# Side-chain substitutions in a nanobody against a DUF1330 protein

The target is a DUF1330 domain-containing protein from Hyphomonadaceae.

Target sequence: MPAFIVATVEIQDLDKFKAYATTIAGLAEQYGGESVVKGAAIDVLEGSAPAGERIVVTRFPDEASARAYIADPVYADGKARRAGAATVCMRLVVT

Starting nanobody (VHH) sequence: EVQLVESGGGVVQPGGSLRLSCAASGFTVSESPMYWYRQAAGIERELIASILISGWQYYVKSVKGRFTISRDNSENTMYLQMNSLRAEDTGLYYCAKAEFVRRDGRPIPLGPPKYWGQGTLVTVSS

Modelled complex:
């Protein structure tokens, strides 16, 4: 039963955000994660969204794998490094 | 009953080396993500290195290139080789283990480290 981590990202400091992304590069793959959407810009078809908002979607083999990725201390270290660089909202979707 | 016991700490001059050991019981070191943390006086513990089940390794910037994490299944022990030590590396060093479940025969870690050793003291002074 695949699970997806769906994140909306509003970047305030692109250089810091890129540094964060480099720091955690490869971590999701350790838990079977596969990138589906790699920070694509959003075209709003209905409603509203912050200007310049992007979407990141990562598919995992199951809910446990997705949760393990987010719970890994390496992810927490990377999250601390991106503080102030972006507003992130992350949702877990289990199909 | 999971237990972790650190050893190998001591006093060393700047530029020196130490190898820390984390002897494990109650599980096999290669079947769980494992971590090294350190705690300087008055500061919260900080992650410094990790080794995942696959052997994938992570190091924080302050130790990358100087510290090497490894494990030995025959001794059921994780190691931290610390080279080019600096005064800033002084602190209490802990090893830690995540909790996990098995899925399709694969261990999947659940959340932050649950099991901790008592720590081993490293002092870097001139």
């Amino acid at each position: 039963m695949p699970a997806f981590i769906v994140a909306t990202v509003e970047i305030q400091d692109l250089d810091k955000f890129k540094a964060y992304a480099t720091t955690i590069a490869g971590l999701a793959e350790q838990y079977g994660g596969e990138s589906v959407v790699k920070g694509a810009a959003i075209d709003v078809l209905e409603g509203s969204a912050p200007a310049g908002e992007r979407i990141v979607v990562t598919r995992f083999p199951d809910e446990a794998s997705a949760r393990a990725y987010i719970a890994d201390p390496v992810y927490a270290d990377g999250k601390a490094r991106r503080a102030g660089a972006a507003t992130v909202c992350m949702r877990l979707v289990v199909t | 009953e999971v237990q972790l016991v650190e050893s190998g700490g001591g006093v060393v001059q700047p530029g020196g080396s130490l190898r820390l050991s984390c002897a494990a019981s109650g599980f096999t070191v290669s079947e769980s993500p494992m971590y090294w943390y350190r705690q300087a006086a008055g500061i919260e513990r900080e992650l410094i290195a990790s080794i995942l089940i696959s052997g994938w390794q992570y190091y924080v910037k302050s130790v990358k290139g100087r510290f090497t994490i490894s494990r030995d299944n025959s001794e059921n022990t994780m190691y931290l080789q610390m080279n080019s030590l600096r005064a800033e590396d002084t602190g209490l060093y802990y090893c830690a283990k995540a909790e996990f479940v098995r899925r399709d025969g694969r261990p999947i870690p659940l959340g932050p480290p649950k099991y901790w050793g008592q720590g081993t003291l490293v002092t870097v002074s001139s």

The site is largely helical and draws on two stretches of the target, Thr23 to Tyr31 and Pro61 to Arg81. It mixes nonpolar surface, including Leu27, Pro73 and Val74, with polar groups such as Gln30, Asp72 and Asp77. The nanobody meets it with all three binding loops (CDR1, CDR2 and CDR3) and part of its framework. Residues are numbered sequentially along each chain, without an antibody numbering scheme.

All structures and binding effects described here are computed, and none has been measured. Each variant is made from the baseline, the best design up to that point, and compared with it.

1. Gly111Tyr, in CDR3, is expected to reduce affinity. The glycine only grazes target Ala71, and with tyrosine the nanobody can no longer be placed reliably on the target. A large ring may be hard to accommodate here, or the loop may depend on the backbone freedom of glycine.

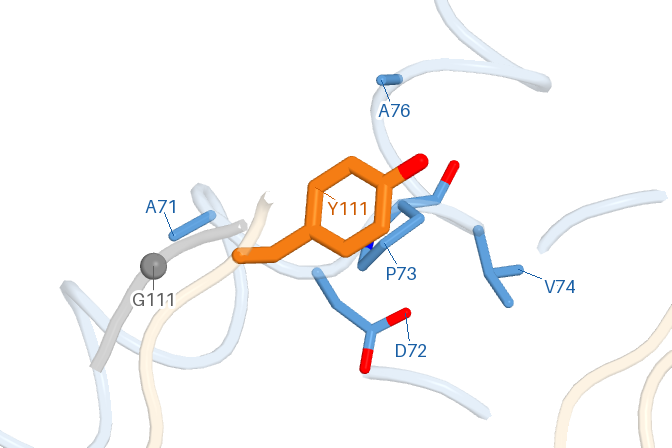
Gly111Tyr is overlaid on the baseline pose near target Ala71, Asp72 and Pro73, with the old residue gray, the new one orange and target residues blue. These views use one predicted model apiece and draw its polar contacts as dashes; the text follows the consensus of the predictions, so the two can differ.

2. Gly111Ala also ranks lower than the baseline. Adding just a methyl group turns a light contact with target Ala71 into an uncertain binding geometry. Since both a small and a large side chain fare poorly, the likelier explanation is that CDR3 takes a shape here that suits glycine.

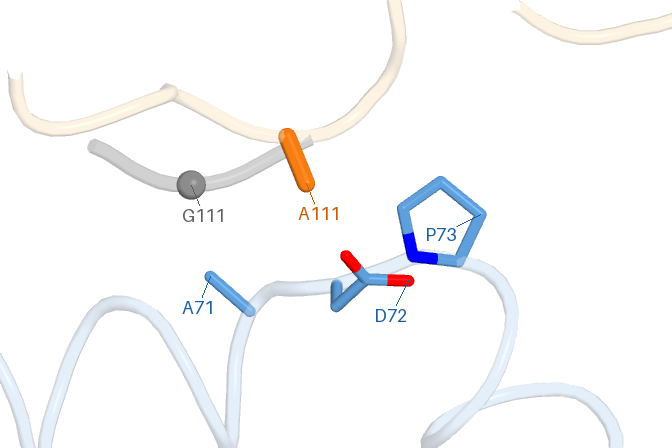
Gly111Ala is shown beside target Ala71, Asp72 and Pro73.

3. Tyr35Phe, in CDR1, gives a poorer predicted binder. The tyrosine hydrogen-bonds to target Asp72 and rests against Pro73, whereas the phenylalanine variant has no dependable pose. The two side chains differ only by a hydroxyl, which suggests that the bond to the carboxylate helps to position the nanobody.

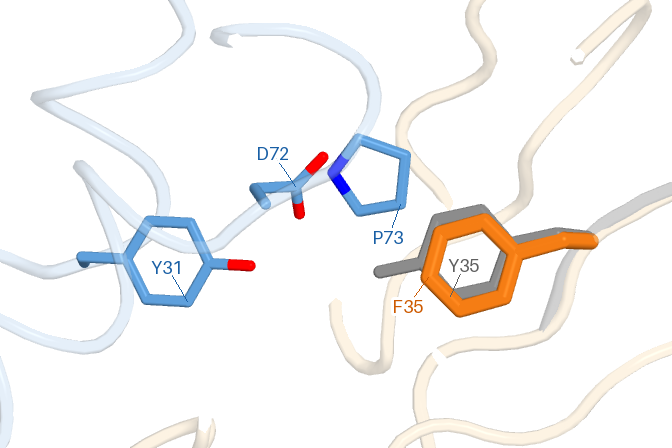
Tyr35Phe is overlaid on the baseline pose with target Tyr31, Asp72 and Pro73.

4. Tyr58Arg, in CDR2, ranks lower. The tyrosine lies against target Thr23 and Val74 and forms a hydrogen bond with Asp77. Arginine could in principle pair with that aspartate, but no well-defined complex emerges. A flexible, charged chain is probably a poor stand-in for a ring that covers nonpolar surface.

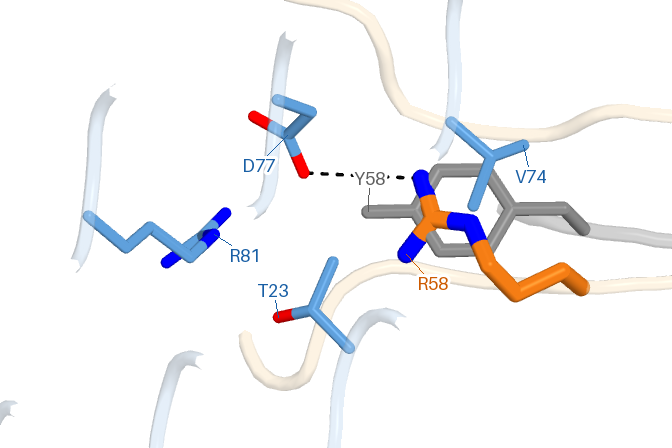
Tyr58Arg appears with target Thr23, Val74, Asp77 and Arg81.

5. Phe100Met, in CDR3, is expected to enhance affinity and becomes the baseline. Neither side chain contacts the target consistently, but the pose shifts. Binder Pro33 now meets target Gln30, binder Leu52 reaches target Leu27, and the backbone of binder Ile53 hydrogen-bonds to Gln30. In exchange, binder Ser54 loses its bond to Gln30, and binder Trp56 parts from Leu27 and Gln30. The benefit appears indirect, perhaps arising from how the loops settle.

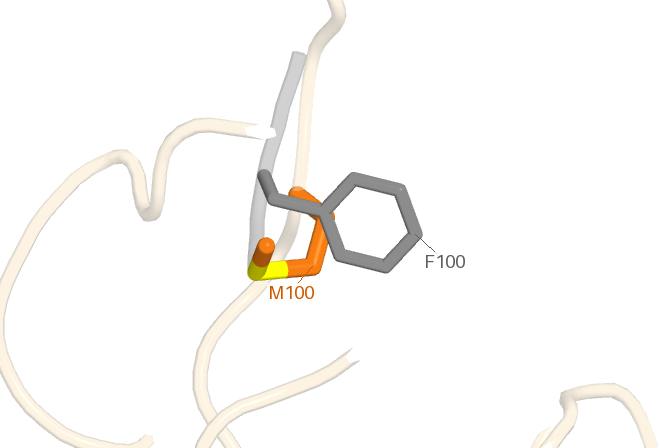
Phe100Met is shown with the previous binder overlaid on the new pose and no target residue near enough to draw.

6. Pro112Met, also in CDR3, yields a better predicted binder and is carried forward with Met100. Both proline and methionine sit against target Ala71, so the contacts do not explain the gain. Opening the proline ring may relax the backbone, or the longer side chain may fit the same surface better.

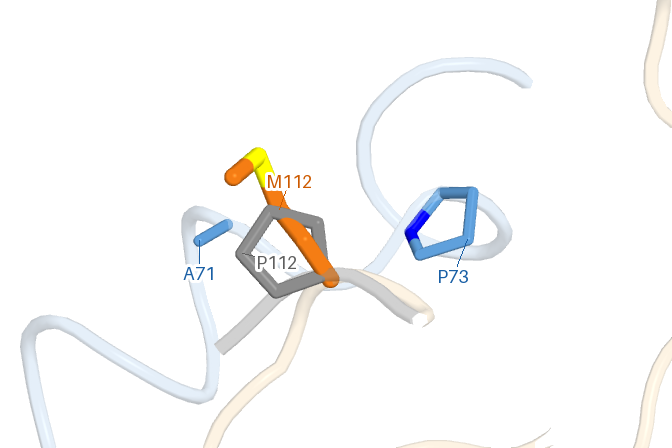
Pro112Met is shown next to target Ala71 and Pro73.

7. Tyr58Phe is expected to reduce affinity. In the current baseline, the tyrosine contacts target Thr23, Val74 and Asp77 and hydrogen-bonds to both Asp77 and Arg81. Phenylalanine preserves the packing but loses those bonds, and binder Val60 also separates from Asp77. The ring alone seems insufficient on this partly charged patch.

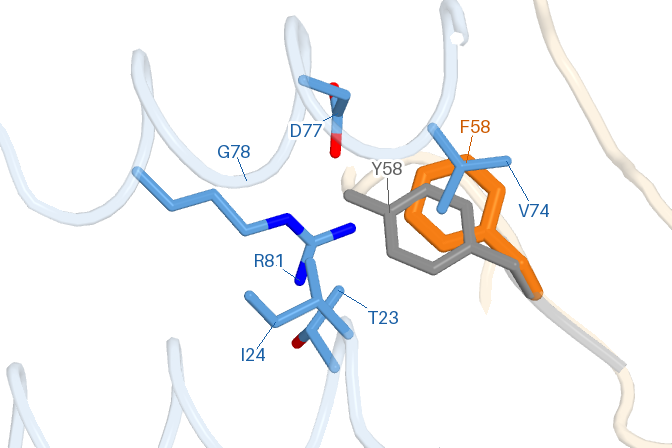
Tyr58Phe is shown among target Thr23, Val74, Asp77 and Arg81.

8. With Pro113Leu, in CDR3, the design ranks lower. The binder's proline nestles against target Pro73, while leucine, despite its greater size, hardly reaches it. Hydrophobic character is apparently not enough, and the compact ring or its restrained backbone may be what keeps the contact close.

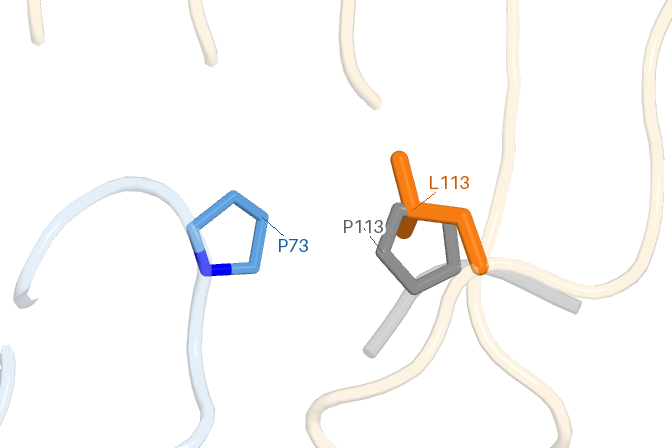
Pro113Leu is shown opposite target Pro73.

9. Pro113Ala makes a far poorer predicted binder. In place of the contact between the binder's proline and target Pro73, there is no trustworthy pose at all. Alanine gives up the backbone restraint, as leucine does, and also offers little nonpolar surface, which may account for the larger penalty.

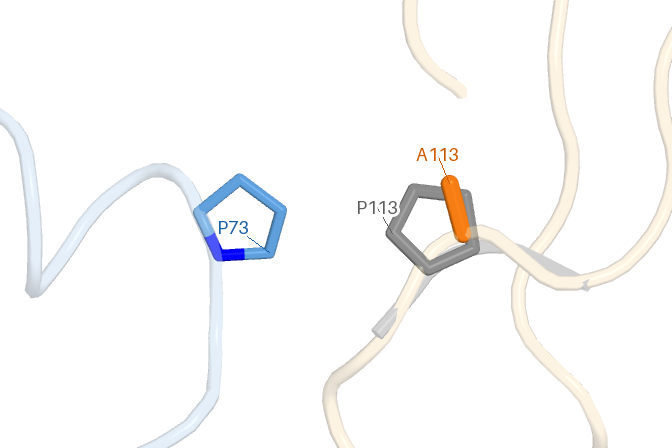
Pro113Ala is shown with target Pro73.

10. Tyr58Ile ranks below the baseline. Isoleucine keeps the contact with target Val74 but loses Thr23 and the interactions with Asp77 and Arg81. Elsewhere, binder Tyr37 meets target Pro73, and binder Trp56 hydrogen-bonds to the backbone of target Ala25. These additions apparently cannot make up for the reach and polar tip of tyrosine.

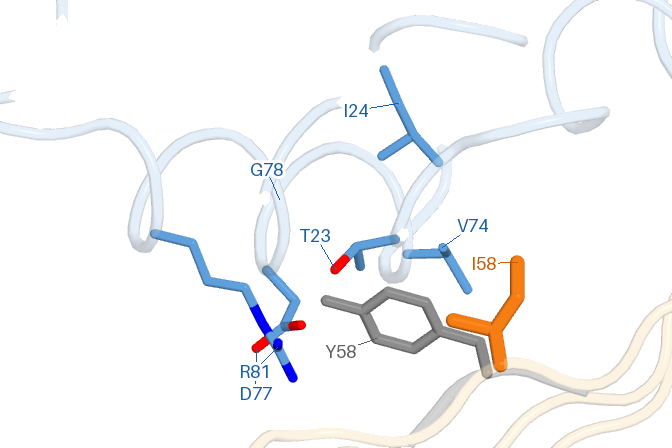
Tyr58Ile appears with target Thr23, Val74, Asp77 and Arg81.

11. Tyr35Arg is expected to reduce affinity sharply. The tyrosine bonds to target Asp72 while covering Pro73, and with arginine the placement of the nanobody becomes uncertain. A positive charge looks complementary to the aspartate, but this position seems to need a hydrogen-bond donor held on a rigid ring.

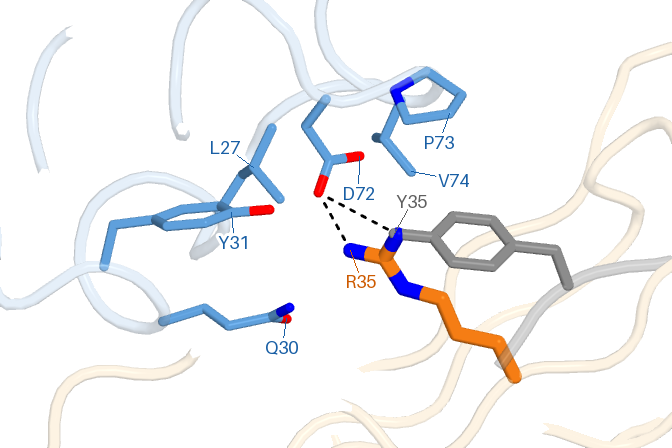
Tyr35Arg is shown near target Gln30, Tyr31, Asp72 and Pro73.

12. Leu110Tyr, in CDR3, ranks far lower. Leucine only brushes target Ala68, and tyrosine makes an equally marginal contact with Ala71. The larger changes lie elsewhere: binder Ile53 loses its backbone hydrogen bond and packing with target Gln30, and binder Ile108 leaves target Tyr31, although binder Trp56 gains target Gly26. The bulky ring may disturb the wider interface from its edge.

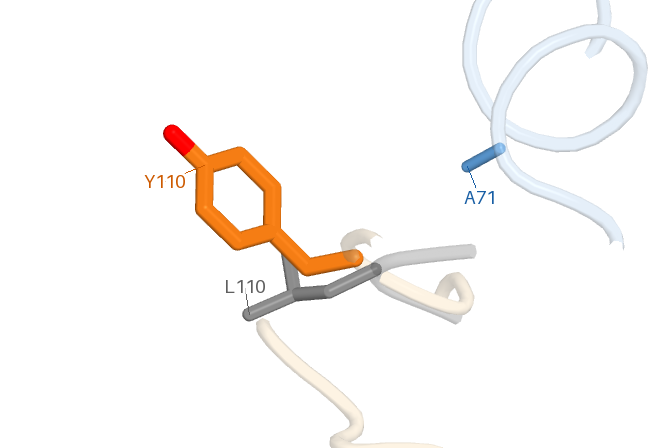
Leu110Tyr is shown by target Ala71, with the previous binder overlaid on the new pose.

13. Pro33Tyr, in CDR1, produces a much poorer predicted binder. Proline rests on target Gln30, whereas tyrosine hydrogen-bonds to that residue's backbone and leans on Tyr31. Binder Ser54 regains its bond to Gln30, and binder Trp56 returns to target Leu27 and Gln30. However, binder Leu52 loses Leu27, and binder Ile53 loses both its bond and its packing with Gln30. This largely reverses the CDR2 rearrangement seen with Phe100Met, which may cost more than the new local contacts provide.

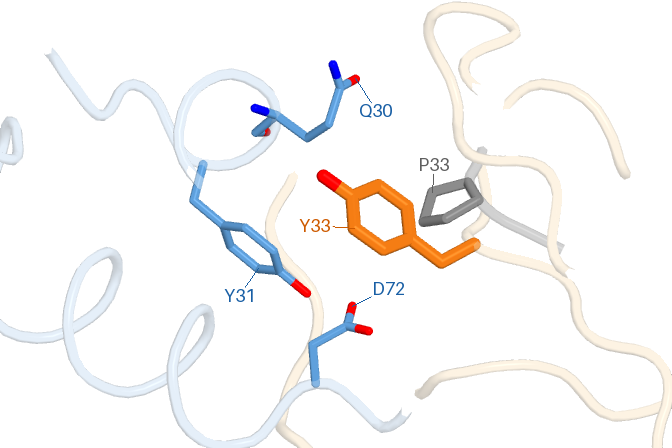
Pro33Tyr is shown with target Gln30, Tyr31 and Asp72.

14. Leu52His, in CDR2, ranks higher and joins Met100 and Met112 in the baseline. Histidine retains leucine's contacts with target Leu27 and Gln30 and adds a hydrogen bond to Asp72. Binder Tyr35 now also packs against Asp72, while binder Ser54 and Trp56 bond to target Gln30 and the Ala25 backbone, respectively. Binder Pro33 and Ile53 let go of Gln30. A polar ring plausibly suits this mixed surface, though with so much rearranged the gain cannot be assigned to a single bond.

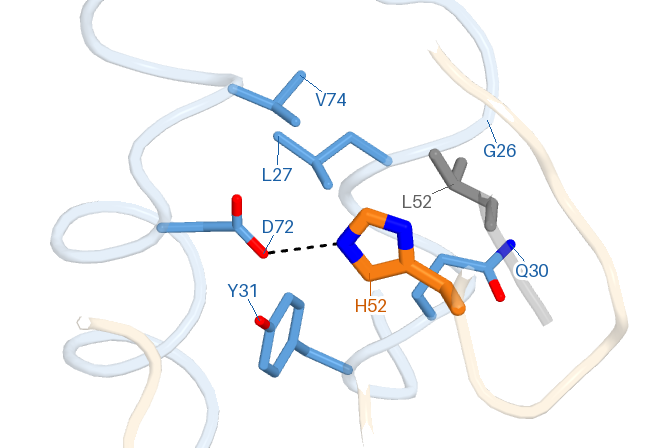
Leu52His is shown among target Leu27, Gln30, Tyr31 and Asp72.

15. Tyr58Thr is expected to reduce affinity greatly. Of the tyrosine's target partners, Thr23, Val74, Asp77 and Arg81, threonine keeps only Val74. The losses spread to its neighbors: binder Trp56 leaves Val74, the backbone of binder Tyr59 loses its bond to Arg81, and binder Val60 leaves Asp77. Threonine has a hydroxyl too, but presumably on too short a side chain to reach the charged pair.

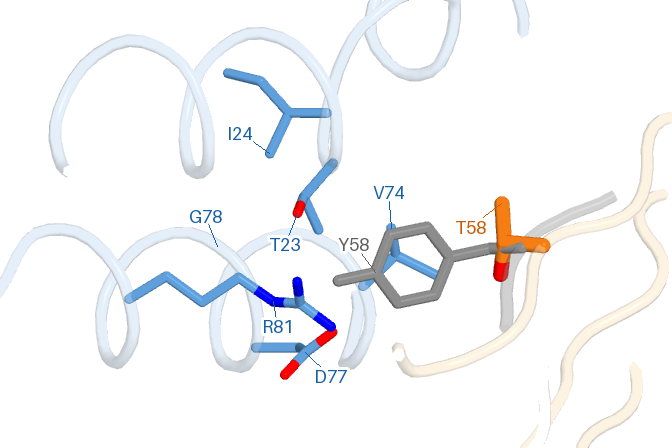
Tyr58Thr appears with target Thr23, Val74, Asp77 and Arg81.

16. Tyr35Arg, now made alongside His52, again ranks far lower. In this baseline the tyrosine hydrogen-bonds to target Asp72 and fits against both Asp72 and Pro73, while arginine once more leaves the complex poorly defined. The same result in two backgrounds suggests that the preference belongs to the position itself.

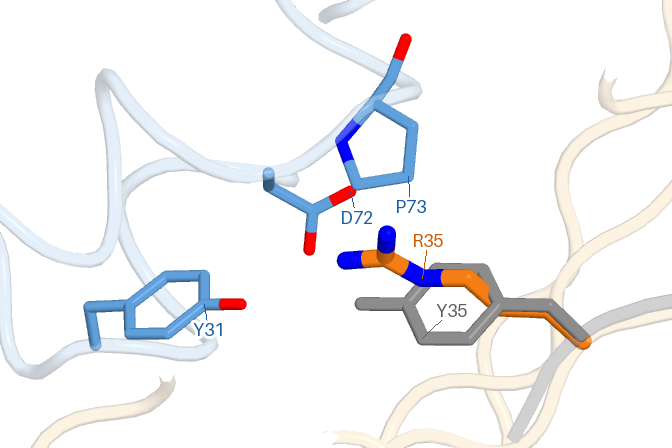
Tyr35Arg is overlaid on the baseline pose beside target Tyr31, Asp72 and Pro73.

17. Pro109Asp, in CDR3, is a far poorer predicted binder. Proline lies against target Tyr31, a common favorable pairing with an aromatic ring, and the aspartate variant cannot be positioned with confidence. Aspartate probably both loosens the loop and brings a charge to a place where shedding water is costly.

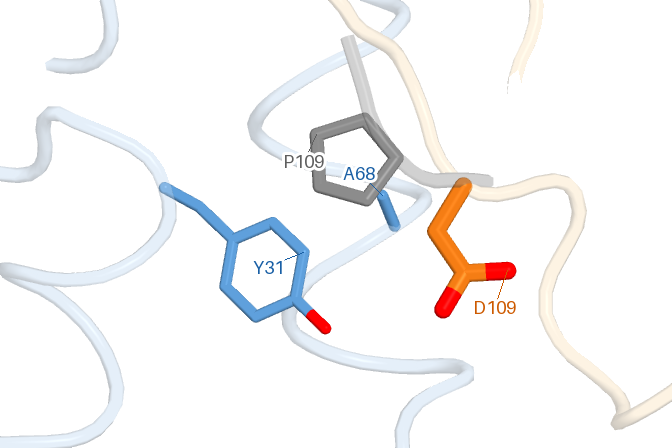
Pro109Asp is overlaid on the baseline pose near target Tyr31 and Ala68.

18. His52Met leaves predicted affinity essentially unchanged, so the baseline keeps histidine. Methionine contacts target Gln30 but lacks the packing with Leu27 and the hydrogen bond to Asp72. That bond therefore seems dispensable, and the contacts alone do not explain why methionine matches histidine when leucine falls short of it.

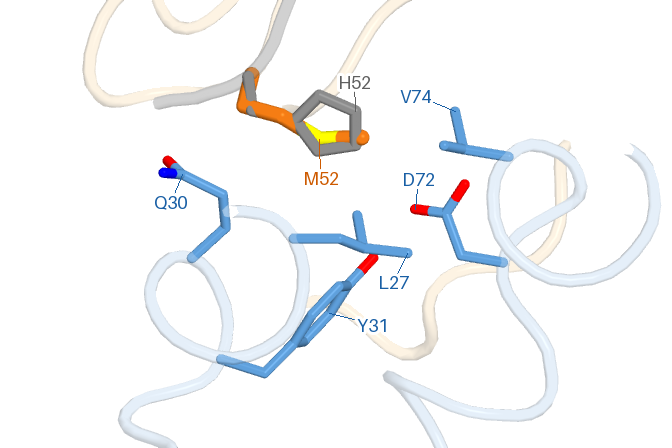
His52Met is shown with target Leu27, Gln30 and Asp72.

19. Leu110Gln ranks about level with the baseline and is not carried forward. Both side chains merely skim target Ala68 and Ala71, and a new contact between binder Tyr58 and target Ile24 brings no evident benefit. This peripheral position appears to accept a flexible polar side chain much more readily than the bulky ring of tyrosine.

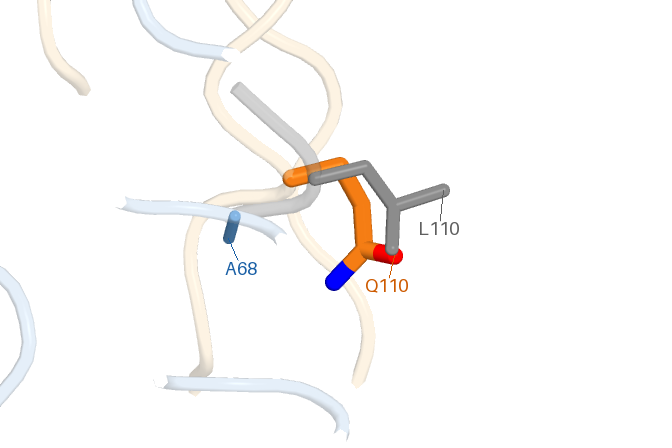
Leu110Gln is shown beside target Ala68.

The best design overall is Leu52His/Phe100Met/Pro112Met. It ranks far higher than the starting nanobody, and its interface is predicted with confidence.

Final sequence: EVQLVESGGGVVQPGGSLRLSCAASGFTVSESPMYWYRQAAGIERELIASIHISGWQYYVKSVKGRFTISRDNSENTMYLQMNSLRAEDTGLYYCAKAEMVRRDGRPIPLGMPKYWGQGTLVTVSS

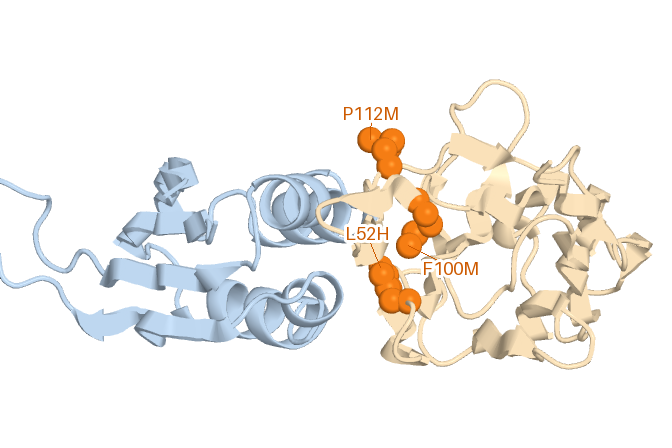
The whole final complex shows the target in pale blue and the binder in pale orange, with His52, Met100 and Met112 as orange spheres.

Against this target, the predictions favor an interface built on binder Tyr35 and Tyr58, each combining a ring for packing with a hydroxyl for charged partners. Tyr35 serves target Asp72 and Pro73, while Tyr58 spans target Thr23, Val74, Asp77 and Arg81. In CDR3, they favor proline at 109 against target Tyr31, proline at 113 against target Pro73, and glycine at 111. Binder Leu47, Ser54, Trp56, Tyr59 and Val60 complete the modelled interface, with Trp56 spread across target Ile24 to Leu27, Gln30 and Val74, although no variant tests these positions.

At binder position 52, facing target Gln30, histidine is preferred to leucine, and methionine does about as well. Methionine is also favored at 100 and 112, where it may act through loop shape, and position 110 accepts leucine or glutamine. The predictions argue against removing the hydroxyl from Tyr35 or Tyr58, shortening the side chain at 58, or trading either tyrosine for arginine simply because a target aspartate is near. They also disfavor tyrosine at 33 or 110, aspartate at 109, and the replacement of Gly111 or Pro113.